User: What surface of the DUF4376 domain-containing protein does this minibinder cover?

Target: MYAINGAGFRAISEASDLQAGEVLSLEFPEHLIGPPTTLEGMKLAAKARATQLRWECETGGVSIGDVQVGSTTEDQNRISSVLAAAGLGTVEQVDFKANSGWVTLTLAEIRGIAAAISAHVQACFTAERAHHEAIDAIGNIEELQAYDVAAGWPA

Starting binder: SEELIDEAVEELKKIDPGMQDESEVKEVLEEAVKNPDFNYFNDLRYVLIAMFPGLPEFREAIAKAADEFFKKLQ

The two are predicted to dock like this:
């Protein structure tokens, strides 16, 4: 349960913990968690958003020519397993069930896909690092508010 | 202190066992140590929730971990 006032809220164990001017809430008052008001708090929030965008970019697929290839953690792991089997000489072709139907991929095509996914993931981390470093260098709120954390991500 | 930061990270790992951004979480907790002034709307609650966007059902638990951390600093 929570004690709410004009400044915000605090967790309490029992209703007798209320102080003058506080109202009891049994539900988590998430709408009272406002954005940071200090430069350092705003910079930390911007870096957290950059990390979220990296996750979305990393797992959001990669374009190889006109083909969209999945890049989820499961997709990355599956491709790595196929490459390991190819290294053992047990796989020369793979039958893959895509949303659009069955496709047979040669070992060269699988290596090409793996290289493209790897390059995409690396580019996502490079972009995240660049954003974190740029945000760290910002010295005032006006400059930070103008900063576009959504720019510079790989396609 | 470093011990309090490590405890808070371990509590957050109970919420997200696959945490990959531990160094960023530590950076946030370190800033809270530098600026221990606490009010009902502190930056730590907001920033920690923002760091777990895939876990909207755990926002209350994350906010409680933030509040326990601040309580132990005082």
């Amino acid at each position: 349960m929570y004690a709410i006032n004009g400044a915000g809220f605090r967790a309490i164990s029992e209703a007798s913990d209320l102080q003058a001017g506080e109202v009891l809430s049994l539900e988590f008052p998430e709408h009272l968690i406002g954005p940071p008001t200090t430069l350092e708090g705003m910079k930390l929030a911007a870096k957290a958003r950059a990390t979220q965008l990296r996750w979305e970019c990393e797992t959001g697929g990669v374009s190889i020519g006109d083909v969209q290839v999945g890049s989820t953690t499961e997709d990355q792991n599956r491709i790595s397993s196929v490459l390991a089997a190819a290294g053992l000489g047990t796989v020369e072709q793979v039958d893959f069930k895509a949303n659009s139907g069955w496709v047979t991929l040669t070992l060269a095509e699988i290596r090409g896909i793996a290289a493209a996914i790897s390059a995409h993931v690396q580019a996502c981390f490079t972009a995240e690092r660049a954003h974190h470093e740029a945000i760290d260098a910002i010295g005032n709120i006006e400059e930070l508010q103008a900063y576009d954390v959504a720019a510079g991500w790989p396609a | 202190s470093e011990e309090l930061i490590d405890e808070a990270v371990e509590e957050l790992k109970k919420i997200d066992p696959g945490m990959q951004d531990e160094s960023e979480v530590k950076e946030v907790l370190e800033e809270a140590v530098k600026n221990p002034d606490f009010n009902y709307f502190n930056d730590l609650r907001y920033v920690l929730i923002a760091m777990f966007p895939g876990l909207p059902e755990f926002r209350e638990a994350i906010a409680k971990a933030a509040d326990e951390f601040f309580k132990k600093l005082q």

Expert: It covers a helical face that includes target Gly41, Leu44, Ala45 and Trp55, the loop from Ile33 to Thr38, and a neighbouring patch around Phe9 and Phe28. All structures and binding outcomes here are predicted, not measured. The starting binder is our first working design.

User: Does R45L tend to improve or spoil binding?

Expert: It is predicted to spoil it badly. Arg45, in the binder's third helix, lies against target Phe9 and Ile33 and hydrogen-bonds to the Phe9 backbone. Leucine touches both residues but cannot make that bond, which suggests that nonpolar contact alone is not enough. A salt bridge between binder Asp21 and target Arg54 also disappears.

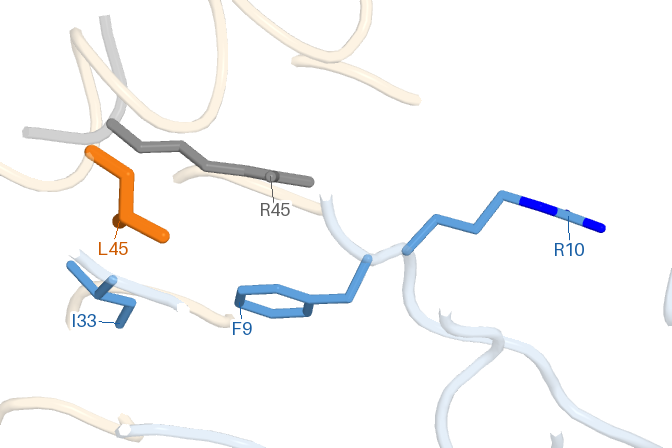
R45L beside target Phe9, Arg10 and Ile33, with the old side chain gray, the new one orange and target residues blue. These views use one predicted model apiece and draw its polar contacts as dashes; the text counts only contacts that most of the models share.

User: Evaluate D43P: better binder, worse binder, or equivalent?

Expert: A far worse binder, by prediction. Binder Asp43, also in the third helix, rests against target Pro36 and Gly41 and hydrogen-bonds to Thr38. The proline variant cannot be placed reliably on the target. Proline lacks the bonding group and may also strain the helix.

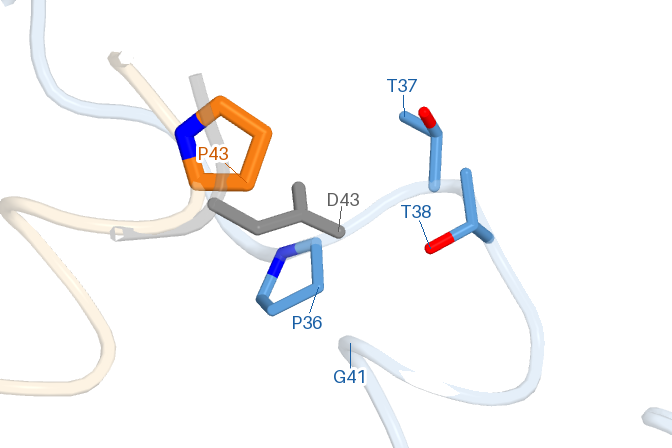
D43P laid onto the working design's pose, near target Pro36, Thr38 and Gly41.

User: What is the expected outcome of D43L?

Expert: Probably much diminished binding, with no dependable bound arrangement. Leucine suits helices, so the likelier problem is the loss of a small polar group beside target Thr38.

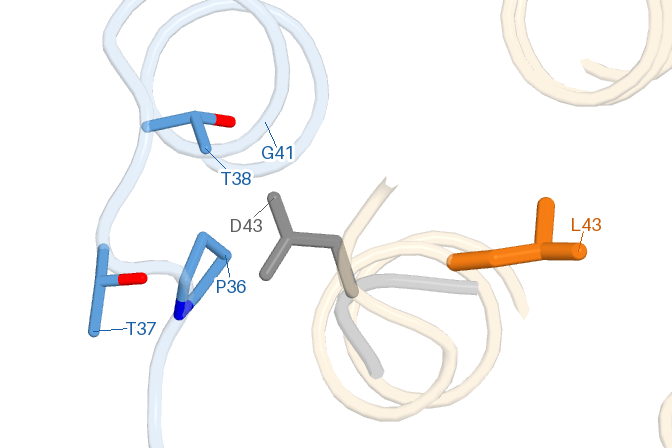
D43L superimposed on the working design's pose, with target Pro36, Thr38 and Gly41.

User: Claim: D43N and the working design bind about equally. True or false?

Expert: False; the variant is predicted to bind far worse, and its placement is uncertain. Asparagine is nearly the size of aspartate but neutral, so the charged carboxylate itself seems to matter.

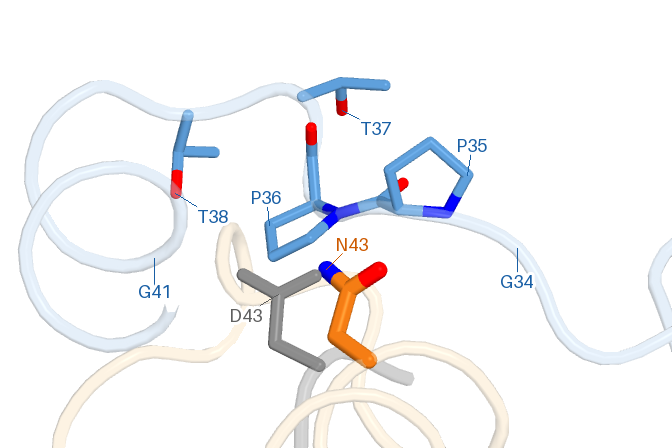
D43N beside the target loop from Gly34 to Thr38.

User: Would D43T help or hurt the interaction?

Expert: Hurt, and heavily, in the model. Threonine keeps the contacts with target Pro36 and Gly41 but loses the hydrogen bond to Thr38. That points to the bond as an important part of what aspartate supplies.

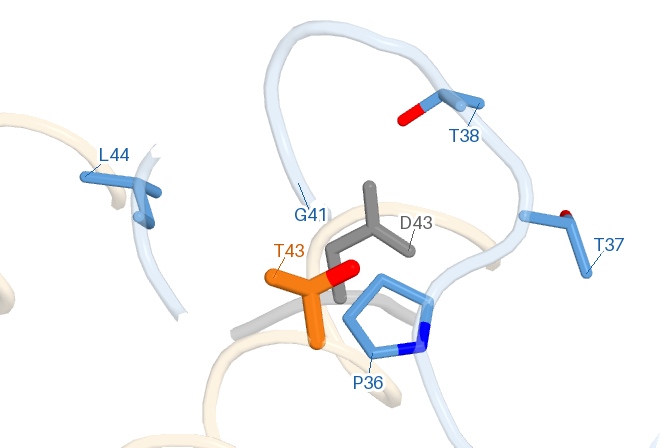
D43T with target Pro36, Thr38, Gly41 and Leu44.

User: What's the likely effect of V47M?

Expert: Likely a large loss in binding. Val47, on the binder's third helix, nestles against target Leu44 and Ala45. With methionine, no trustworthy pose emerges. Both side chains are hydrophobic, so the longer one may simply lack room.

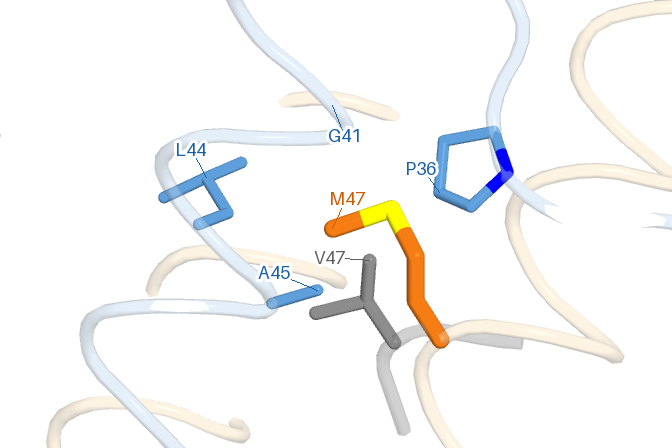
V47M facing target Gly41, Leu44 and Ala45.

User: Does R45A tend to improve binding or spoil it?

Expert: It is expected to spoil it, though less severely than leucine. Alanine gives up the hydrogen bond and the contacts with target Phe9 and Ile33. Meanwhile, binder Phe41 reaches target Phe9, and binder Asp67 touches target Arg10 and bonds to the Ala11 backbone, which may partly compensate.

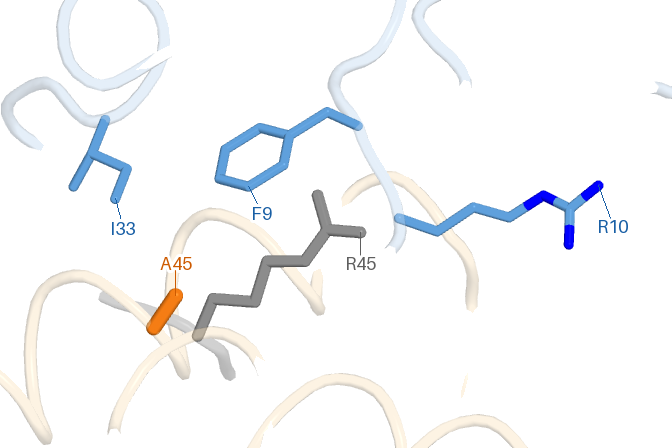
R45A near target Phe9, Arg10 and Ile33.

User: Is D43W a better binder, a worse one, or equivalent?

Expert: Far worse, as computed. The model finds no convincing way to seat it. Like the other replacements for binder Asp43, tryptophan removes the carboxylate that bonds to target Thr38, and its bulk may add crowding.

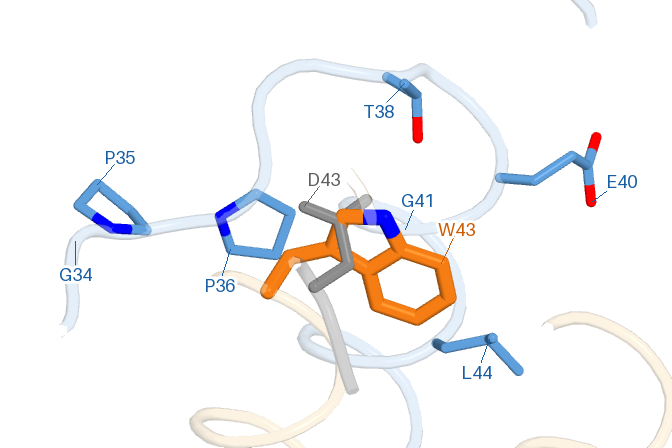
D43W overlaid on the working design's pose, among target Pro36, Thr38, Glu40 and Gly41.

User: What outcome is expected for V47F?

Expert: Probably greatly weakened binding. The pose is too uncertain to describe new contacts. Together with methionine, this suggests that the space beside target Leu44 and Ala45 suits a compact side chain.

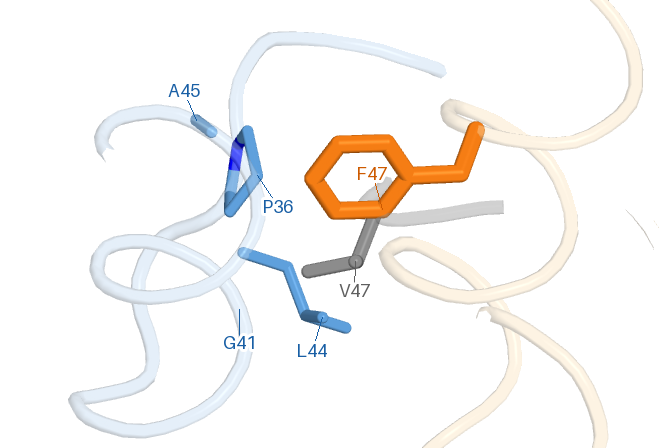
V47F next to target Gly41, Leu44 and Ala45.

User: True or false: Q20R binds about as well as the working design.

Expert: False; it is predicted to bind far better, and Q20R joins the working design. In this binder loop, glutamine and arginine both lean on target Trp55. Arginine's positive charge may interact favorably with the aromatic ring, though that is an inference. Elsewhere, binder Asp21 gains contact with target Thr51, and binder Phe38 with target Ala7 and Gly8. Binder Glu31 also no longer sits close to the like charge of target Glu40.

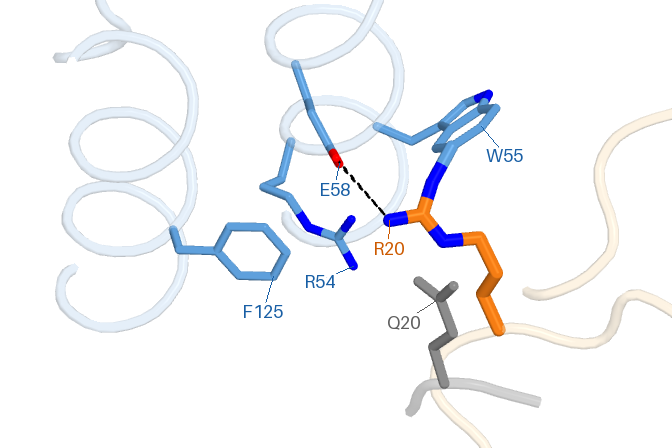
Q20R with target Arg54, Trp55, Glu58 and Phe125.

User: Would E27F help or hurt?

Expert: Neither, really, in the prediction. Glu27, in the binder's second helix, forms a salt bridge with target Lys47, whereas phenylalanine lies against target Leu44. Trading a charge pair for hydrophobic contact seems to come out even, and the working design keeps Glu27.

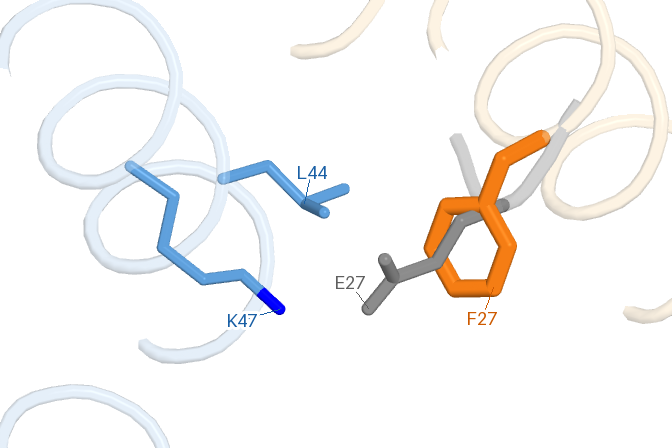
E27F alongside target Leu44 and Lys47.

User: What is P53L likely to do?

Expert: Likely cause a steep loss in binding. Binder Pro53 sits in a loop and touches target Gln52, while the leucine variant has no reliable placement. Proline's rigidity may hold that loop in shape, but the contacts do not settle the cause.

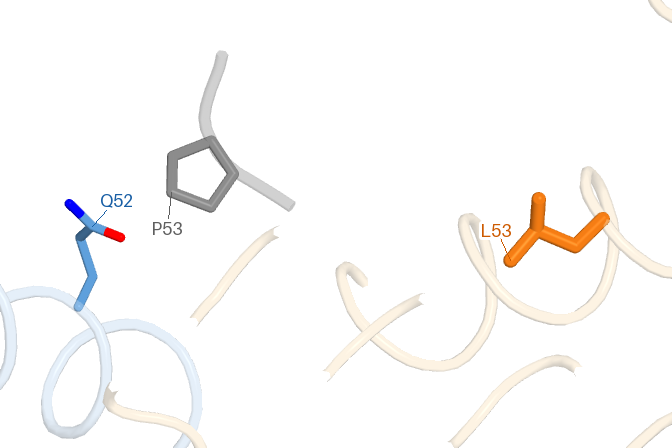
P53L laid over the working design's pose, beside target Gln52.

User: Does N42F tend to improve or spoil the interaction?

Expert: It spoils predicted binding severely. Asn42, in the binder's third helix, hydrogen-bonds to the backbone of target Ala7, while phenylalanine finds no lasting partner. The binder shifts: its Phe38 leaves target Ala7, Gly8 and Phe9, and its Phe41 meets the latter two. A small polar residue may help keep this patch aligned.

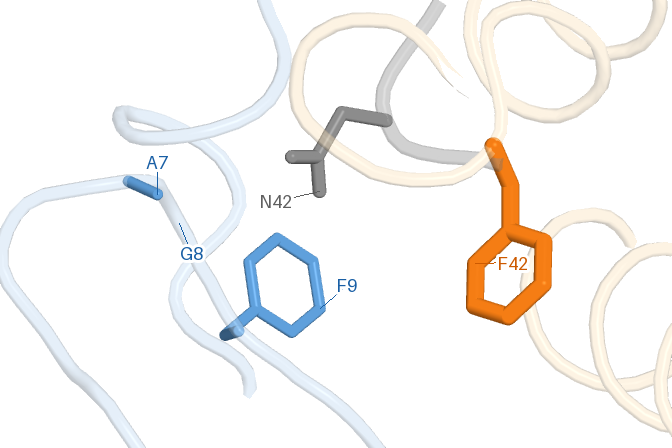
N42F by target Ala7, Gly8 and Phe9.

User: Evaluate Y40N: better, worse, or equivalent?

Expert: About equivalent in predicted binding, so binder Tyr40 stays. Tyrosine touches target Glu40 and asparagine makes no persistent contact, suggesting that this touch contributes little. Binder Glu31 also returns close to target Glu40 without evident cost, so their separation probably does not explain the gain from Q20R.

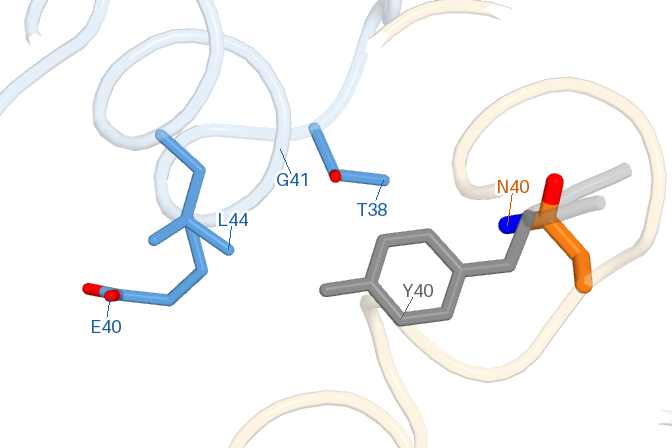
Y40N near target Thr38, Glu40, Gly41 and Leu44.

User: What is the expected binding outcome of R45S?

Expert: Probably sharply diminished binding. Serine is polar but apparently too short to replace arginine, and the links from this position to target Phe9 and Ile33 vanish. The pose changes too, with binder Phe38 moving from the target's Ala7 to Phe9 stretch over to Gly41 and Leu44.

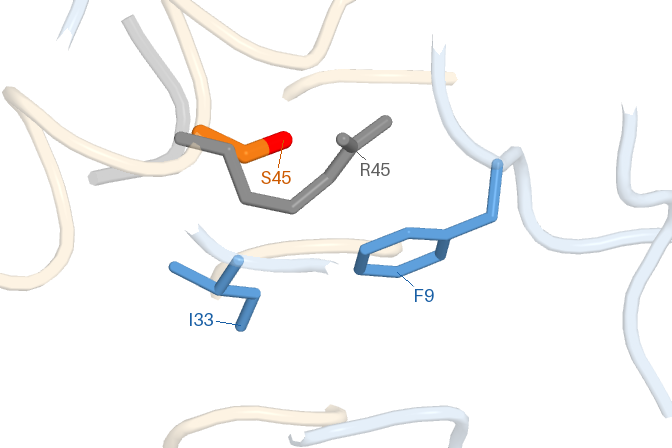
R45S with target Phe9 and Ile33.

User: Claim: A50M and the working design bind about equally. True or false?

Expert: False; the variant is predicted to bind better, and the change is kept. Ala50, in the binder's third helix, makes no consistent contact with the target. Methionine reaches target Ala45, Ala48 and Arg49, plausibly filling space that alanine leaves empty. The same side chain fares badly one helical turn away at binder position 47, so extra length seems useful only where there is room.

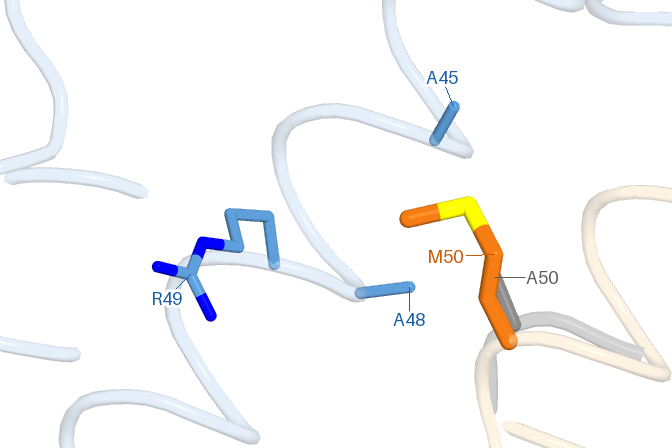
A50M with target Ala45, Ala48 and Arg49.

User: Which candidate is best overall, and what does this target want from a binder?

Expert: The best is Q20R+A50M, which has a confidently modelled interface and is predicted to bind far better than the start.

Its sequence: SEELIDEAVEELKKIDPGMRDESEVKEVLEEAVKNPDFNYFNDLRYVLIMMFPGLPEFREAIAKAADEFFKKLQ

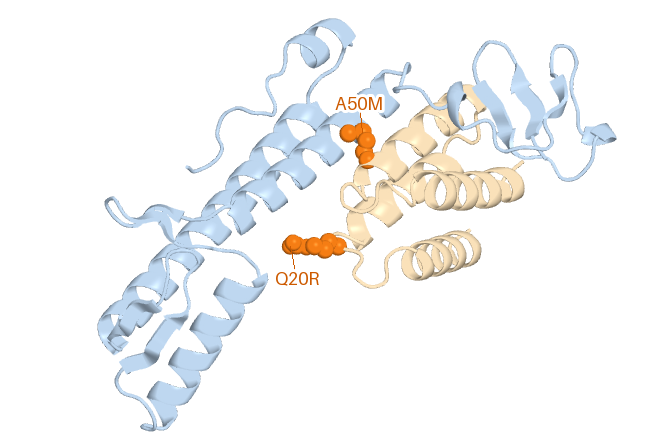
The whole final complex, with the target pale blue, the binder pale orange and the Q20R+A50M side chains as orange spheres.

The predictions favor a third helix that combines precise hydrogen bonds with well-sized hydrophobic groups. Binder Asp43 bonds to target Thr38 and, in the final model, to the backbone of Thr37 and Thr38; even asparagine is no substitute. Binder Arg45 supplies both reach and a bond to the backbone of target Phe9. Binder Asn42 bonds to the same stretch of target backbone, at Ala7 earlier and Phe9 in the final model. Against the target helix, the preference is for compact valine at binder position 47 and longer methionine at 50.

In the binder's loops, the predictions favor arginine at 20 against target Trp55 and proline at 53 beside target Gln52. Binder positions 27 and 40 each tolerate the one change tried. The changes to avoid are replacing binder Asp43 or Arg45, enlarging Val47, and putting phenylalanine at 42 or leucine at 53.